# Nanobody variants against the toxin RelE

The target was the addiction module toxin RelE from the Bacteroidota/Chlorobiota group.

Target sequence: MAKRVIWSHQAHINRKEILQYWNERNKSNQYSRKLNELIKNAVIQISIFPKIGIPTDFEDVRCKTLKDYRIFYKEESDTISILSIWDCRKNPDEIKKIL

Starting nanobody, numbered sequentially along the chain: QVQLQESGGGLVQPGGSLRLSCAASGDISSILAMGWYRQAPGHQRELVAVKFKAFPSEYTESVKGRFTISRDNARKMVYLQMNSLKPEDTAVYYCNAIMDDPDDERLGRDQYWGQGTQVTVSS

A model of the two together, with the target as the first chain:
């Protein structure tokens, strides 16, 4: 069965900023709406298949790739915690400014 | 809210085929994933197949190549085509739906289940 999903505060911020970036870049919400649907589907996939992501150096933290993004999550007994969504194309220094 | 109603279960010989149907009513446009689970006596309910809105369908290993999940949005139906049936496939089969909530952090919590349909594979 699918596990309950919990979004961290950081992951909420990451998702909003990603969608806003594409809205501004494209002058349209067409892509960001599709991307948001993909993110939600990926989170549901993780909730059904918690081992689908690649293990990381952090205990119980896994990473699933979606397009140019990486979704970091932690599996607990009855929950999946979405920890962050990383843009693989962004400069790490720019990400630190908003973290 | 979604209501789910299964049909198409029955008794079949090994090697036979069945097609399970799940009729969905209510707000089906908000469904992110639909799936089939099964429960044999003395066992926990296990995933059989899941169809995602945005990704390819996934199957448990024991049914790959034999079962196919599909969705007919016009008829508000989800199907499970079950071929090459084995006695091990004997179980109650349940339809499941996972709903989107665009304004809520409850993703994955709103799950809906049908009442189940019995599949018996026996010579």
């Amino acid at each position: 069965m699918a596990k309950r999903v919990i979004w961290s505060h950081q992951a909420h911020i990451n998702r909003k900023e990603i969608l806003q970036y594409w809205n501004e870049r494209n002058k349209s919400n067409q892509y960001s709406r599709k991307l948001n649907e993909l993110i939600k589907n990926a989170v549901i996939q993780i909730s059904i298949f918690p081992k689908i992501g690649i293990p990381t150096d952090f205990e119980d933290v896994r990473c699933k790739t979606l397009k140019d993004y990486r979704i970091f999550y932690k599996e607990e007994s009855d929950t999946i915690s979405i920890l962050s969504i990383w843009d693989c194309r962004k400069n790490p220094d720019e990400i630190k400014k908003i973290l | 809210q979604v209501q789910l109603q299964e049909s198409g279960g029955g008794l079949v010989q090994p090697g036979g085929s069945l097609r399970l149907s799940c009729a969905a009513s209510g707000d089906i446009s908000s469904i992110l994933a639909m799936g089939w689970y099964r429960q044999a006596p003395g066992h926990q309910r296990e995933l059989v197949a899941v169809k995602f809105k945005a990704f390819p369908s996934e199957y448990t290993e024991s049914v790959k190549g034999r079962f196919t999940i599909s969705r007919d949005n016009a008829r508000k139906m989800v199907y499970l085509q079950m071929n090459s049936l084995k006695p091990e496939d004997t179980a109650v089969y349940y339809c499941n739906a996972i709903m989107d909530d665009p304004d809520d952090e409850r993703l994955g919590r709103d799950q809906y289940w049908g009442q189940g349909t019995q599949v018996t594979v026996s010579s």

All structures and binding effects described here were predicted by computation, and none was measured.

## L32S

The binder's L32, in CDR1, only grazed the target's K40, N41 and I44. Swapping it for serine was predicted to weaken binding relative to the starting design, which remained the reference (the best design so far). Serine no longer reached K40, and the binder's L107 lost contact with the target's V43 and I44. The leucine may have helped hold the neighboring CDR3 in place.

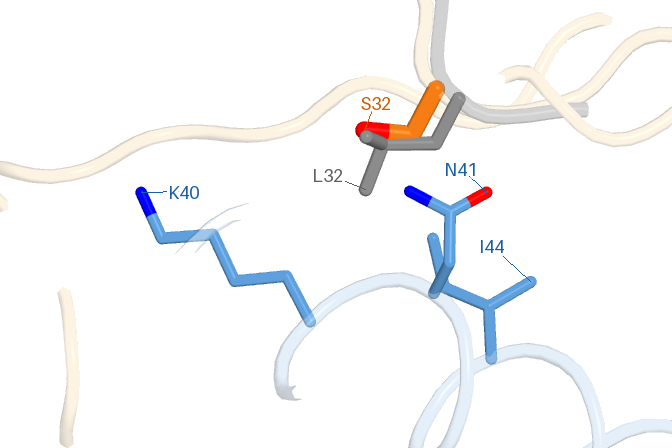
L32S beside the target's K40, N41 and I44, with the old side chain gray, the new one orange and target residues blue. In every panel, a dashed line is a polar contact in that particular model; the description keeps to bonds found in a majority of the models.

## E105N

E105 in CDR3 lightly brushed the target's V5 and H12. The variant tied with the reference on predicted affinity and was not kept. Asparagine brushed only V5, and the lost charge probably mattered little at such a peripheral position.

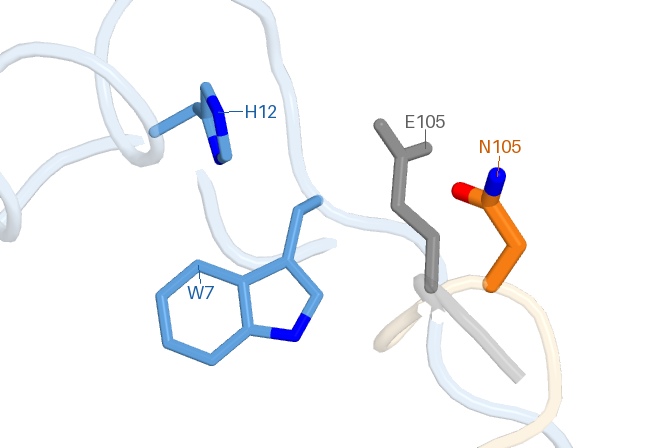
E105N with the target's W7 and H12.

## L32F, V50F and F52R

L32 skimmed the target's K40, N41 and I44. In CDR2, V50 lay against the target's F49, and F52 covered I44, Q45, I48 and F49. With all three swaps, the binder was expected to bind far worse, and the reference stood. No reliable complex emerged, so there were no contacts to explain the loss. Crowding by two new rings and a charge on a largely hydrophobic patch were both plausible causes.

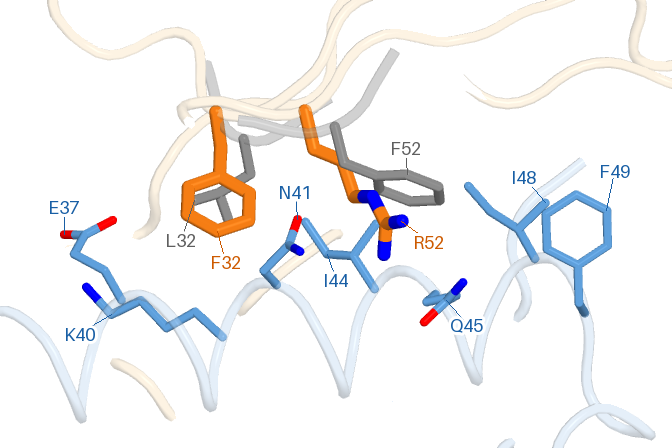
F52R and L32F with the target's E37, K40, N41, I44, Q45, I48 and F49.

## F52S and R109E

F52 rested on the target's I44, Q45, I48 and F49, while R109 in CDR3 lay against the like-charged target residue R4. Predicted recognition of the target was much poorer than in the reference, and both swaps were dropped. E109 still touched R4, but S52 made no lasting contact, and the binder's K53 and A54 lost their backbone hydrogen bonds to the target's N41. Removing the ring probably loosened CDR2 by more than the charge reversal could repay.

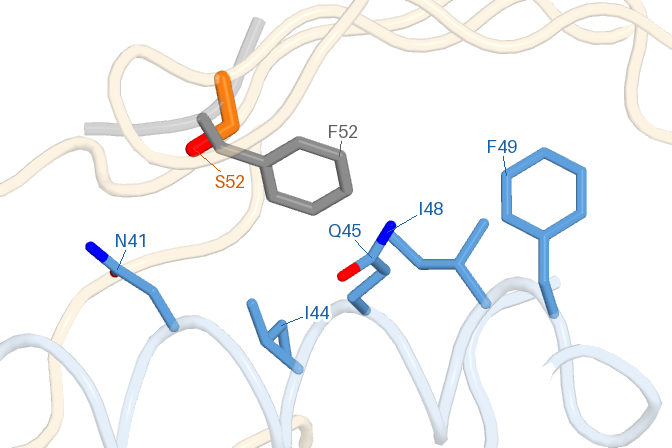
F52S with the target's N41, I44, Q45, I48 and F49.

## F55W and E105D

F55 in CDR2 sat against the target's N41, A42 and L66, and E105 just reached V5 and H12. The pair was predicted to weaken binding greatly and was discarded. The variant could not be placed reliably on the target. Tryptophan may have been too bulky for the site, although its effect was not separated from that of E105D.

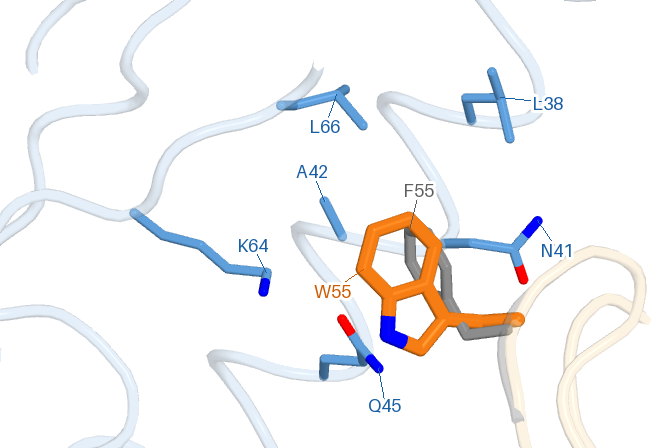
F55W with the target's L38, N41, A42, Q45, K64 and L66.

## E58R

E58 in CDR2 leaned on the target's F49. The variant drew level with the reference on computed affinity, so glutamate stayed. Arginine made the same contact, suggesting that it depended on the side chain's carbon stem more than on its charge.

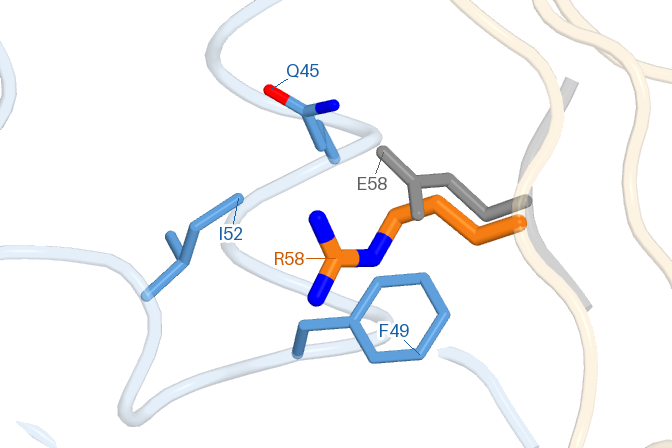
E58R with the target's Q45, F49 and I52.

## A54L

A54 in CDR2 touched the target's N41 and formed a backbone hydrogen bond to it. Given leucine here, the binder was expected to bind better, and this variant became the reference. L54 kept the hydrogen bond and extended to the target's E37 and L38. It probably buried helix surface that alanine had been too short to cover.

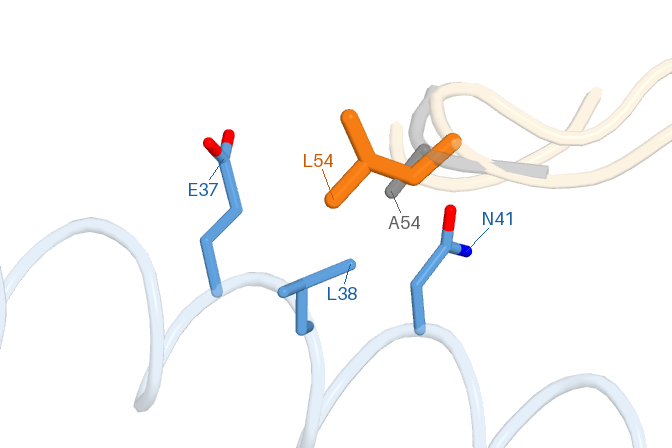
A54L with the target's E37, L38 and N41.

## L54Y, F55M and D104M

L54 contacted the target's E37, L38 and N41, and F55 contacted N41, A42, Q45 and L66. D104 in CDR3 formed salt bridges with the target's R15 and K40. Modelled recognition was about equal to that of the reference, which was retained. Y54 preserved the leucine's contacts, M55 traded L66 for L38, and M104 lay against W7, R15 and K40. New nonpolar contact may have offset the lost salt bridges.

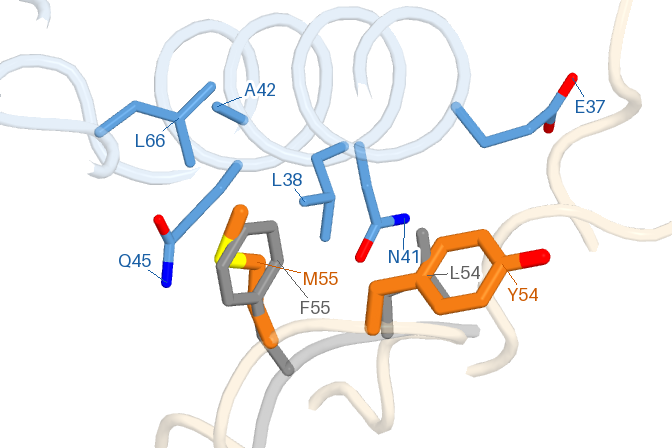
F55M and L54Y with the target's E37, L38, N41, A42, Q45 and L66.

## F55G and E58D

F55 lay across the target's N41, A42, Q45 and L66, and E58 met F49. These swaps were predicted to weaken binding and were not carried forward. D58 still reached F49, but G55 held no stable contact, and the binder's L32 and K53 lost backbone hydrogen bonds to the target's N41. Glycine likely left the site empty and made the loop more flexible.

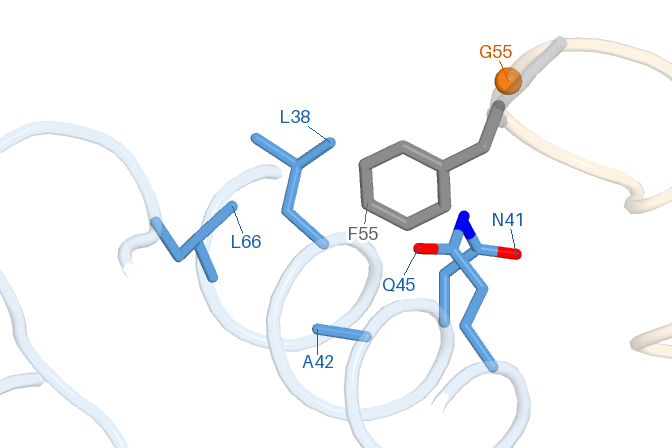
F55G with the target's L38, N41, A42, Q45 and L66.

## L54V, L107P and G108R

L54 covered the target's E37, L38 and N41. In CDR3, L107 rested on the target's K40, V43 and I44, and G108 grazed K3 and I44. The variant lost to the reference on predicted affinity and was set aside. V54 touched the same residues as leucine but lacked its backbone hydrogen bond to N41. P107 and R108 merely brushed V5 and R4, respectively. Either the missing bond or CDR3's reduced hold on the helix could have been responsible.

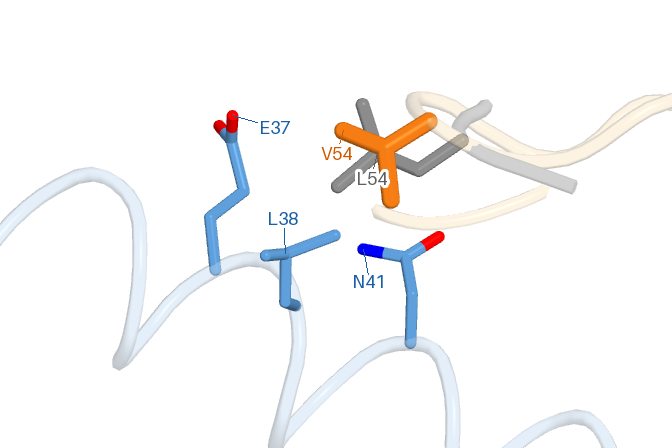
L54V with the target's E37, L38 and N41.

## E58K, I98R and R109W

E58 touched the target's F49, I98 in CDR3 sat on I44 and I48, and R109 lay against R4. With these swaps, the binder was expected to bind much worse, so the reference was unchanged. K58 kept its contact, while W109 only skimmed the target's V5. R98 still touched I44 and hydrogen-bonded to S47 and the K3 backbone, but the binder's Y37 and L107 lost contact with the target's M1 and I44, respectively. The new bonds probably did not pay for bringing a charge onto a hydrophobic patch.

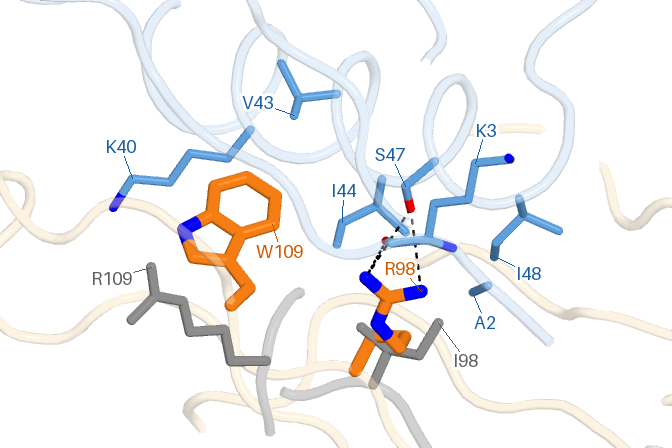
I98R and R109W with the target's A2, K3, K40, V43, I44, S47 and I48.

## F52L, I98V and R109K

F52 spanned the target's I44, Q45, I48 and F49, I98 met I44 and I48, and R109 met R4. Predicted recognition roughly matched that of the reference, and the swaps were not adopted. L52 contacted N41, I44 and Q45, V98 kept only I44, and K109 stayed on R4. The smaller side chains retained hydrophobic contact with I44, and new hydrogen bonds from the binder's E58 and D101 to the target's Q45 and K40 may have made up the difference.

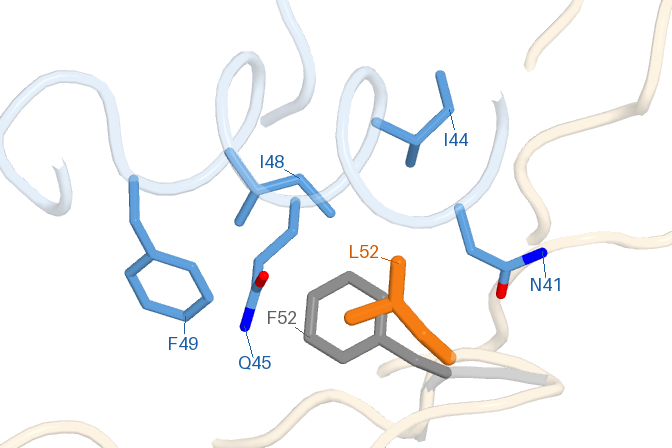
F52L with the target's N41, I44, Q45, I48 and F49.

## F55Y, E58D and I98V

F55 contacted the target's N41, A42, Q45 and L66, E58 contacted F49, and I98 contacted I44 and I48. Together, the swaps were predicted to weaken binding sharply, and none was kept. Y55 hydrogen-bonded to the target's L38 backbone but left L66, while D58 stayed on F49 and V98 lost I48. Since I98V had appeared in a neutral variant, a hydroxyl ill suited to the site was one plausible cause, though E58D could not be excluded.

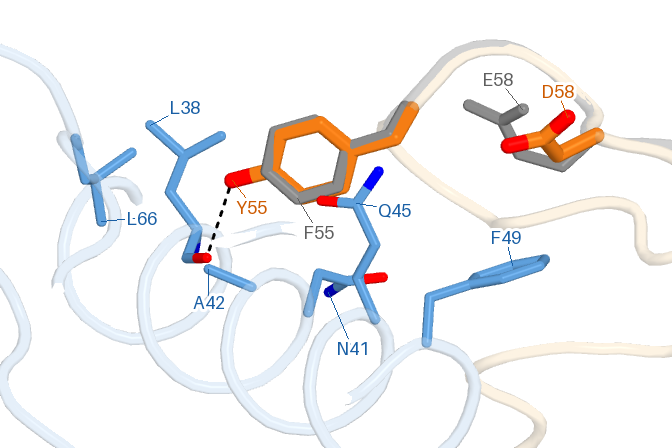
F55Y and E58D with the target's L38, N41, A42, Q45, F49 and L66.

## D100V

D100 in CDR3 lay against the target's K40 and formed a salt bridge with it. The variant fell behind the reference on computed affinity, and aspartate stayed. Valine touched both K40 and I44 but could not pair with the lysine's charge. The salt bridge was apparently worth more than the added nonpolar contact.

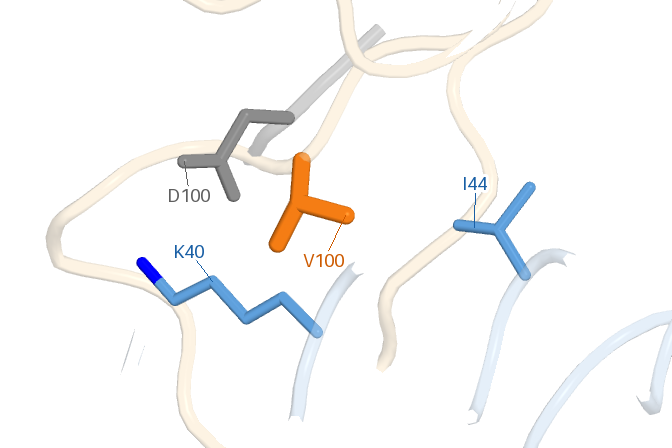
D100V with the target's K40 and I44.

## P102D and L107F

P102 in CDR3 had no persistent contact with the target, while L107 sat on its K40, V43 and I44. With both swaps, the binder was expected to bind better, and the variant became the reference. D102 added a salt bridge to K40, and F107 kept the leucine's contacts while reaching the target's V5 and W7. Either the extra charge pairing or the broader hydrophobic cover could have supplied the gain.

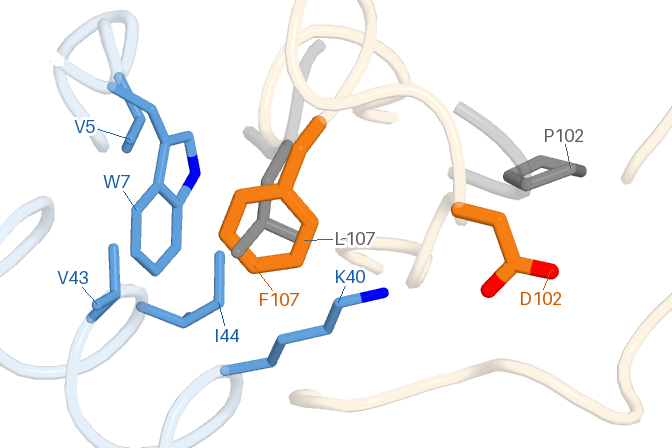
L107F and P102D with the target's V5, W7, K40, V43 and I44.

## V50L and F55W

V50 touched the target's F49, and F55 nestled among L38, N41, A42, Q45 and L66. Modelled recognition was far poorer than in the reference, and the pair was dropped. As with the earlier F55W variant, no dependable bound structure was obtained. The repeat suggested that tryptophan did not fit, although V50L may have added crowding.

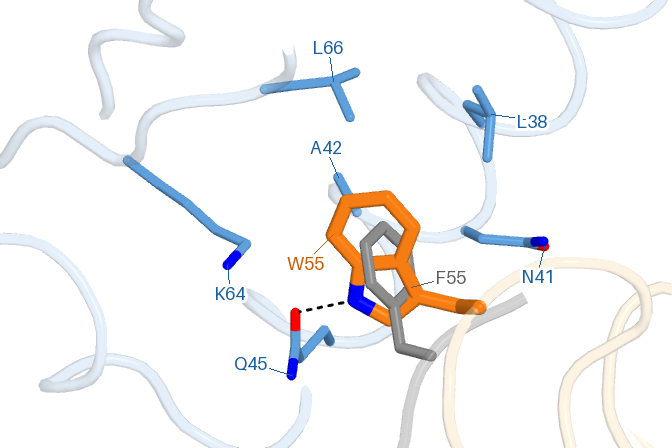
F55W with the target's L38, N41, A42, Q45, K64 and L66.

## L54F, I98L and F107L

L54 contacted the target's E37, L38 and N41, I98 contacted I44 and I48, and F107 contacted V5, W7, K40, V43 and I44. The three swaps were predicted to strengthen binding and were carried into a new reference. F54 kept the leucine's contacts and backbone hydrogen bond, while L98 touched only I44 and L107 only K40 and I44. Elsewhere, the binder's L32, V50 and F55 gained the target's E37, I48 and K64, respectively. The swapped residues' own contacts did not explain the gain, which may have come from better overall seating.

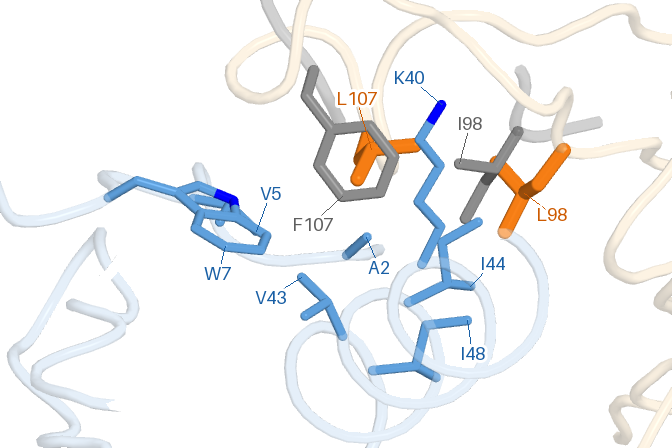
F107L and I98L with the target's A2, V5, W7, K40, V43, I44 and I48.

## A33M

A33 in CDR1 made slight contact with the target's I44. The variant lost to the reference on predicted affinity and was not kept. Methionine reached the target's I48, but the binder's V50 lost its contact there. The longer side chain probably displaced a neighbor instead of filling free space.

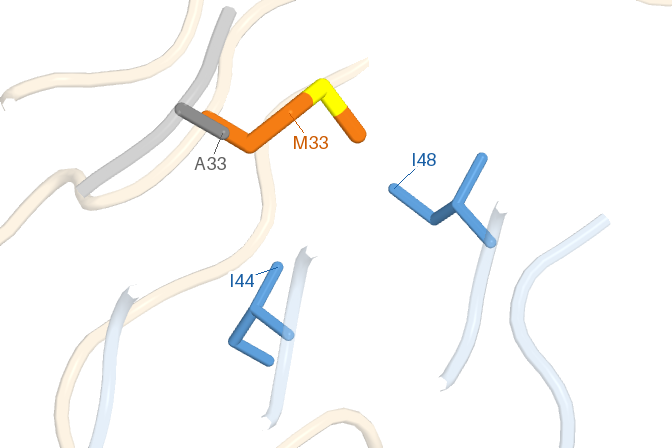
A33M with the target's I44 and I48.

## Final design and target preferences

The best design was the L54F, I98L and F107L variant, which differed from the start by A54F, I98L and P102D. It was predicted to bind far better than the starting nanobody, with a confidently modelled interface.

Final sequence: QVQLQESGGGLVQPGGSLRLSCAASGDISSILAMGWYRQAPGHQRELVAVKFKFFPSEYTESVKGRFTISRDNARKMVYLQMNSLKPEDTAVYYCNALMDDDDDERLGRDQYWGQGTQVTVSS

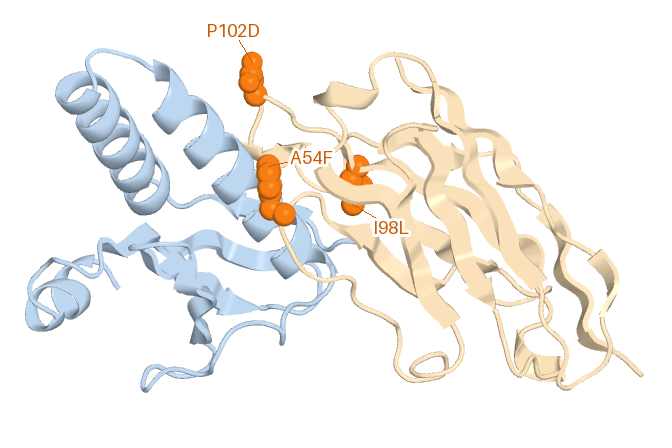
The whole final complex, with the target pale blue, the binder pale orange and side chains that differ from the start as orange spheres.

The predictions favored hydrophobic cover along the target's E37 to I48 helix and the adjoining F49. On the binder, that meant phenylalanine or leucine at 52, a large side chain such as leucine or phenylalanine at 54, and phenylalanine at 55, where methionine also appeared tolerable. Aliphatic residues at 32 and 98 and leucine or phenylalanine at 107 covered the target's I44.

The favored polar contacts were backbone hydrogen bonds from the binder's 32, 53 and 54 to the target's N41, and a salt bridge from its K53 to the target's E37. Acidic CDR3 residues suited the target's basic side chains, with D100 and D102 pairing with K40 and D104 with R15. Binder positions 58 and 105 tolerated changes in charge.

The predictions argued against serine at 32, methionine at 33 and removing the acid at 100. On weaker evidence from combined swaps, they also disfavored serine or arginine at 52, glycine, tyrosine or tryptophan at 55, extra bulk at 50, arginine at 98 and proline at 107.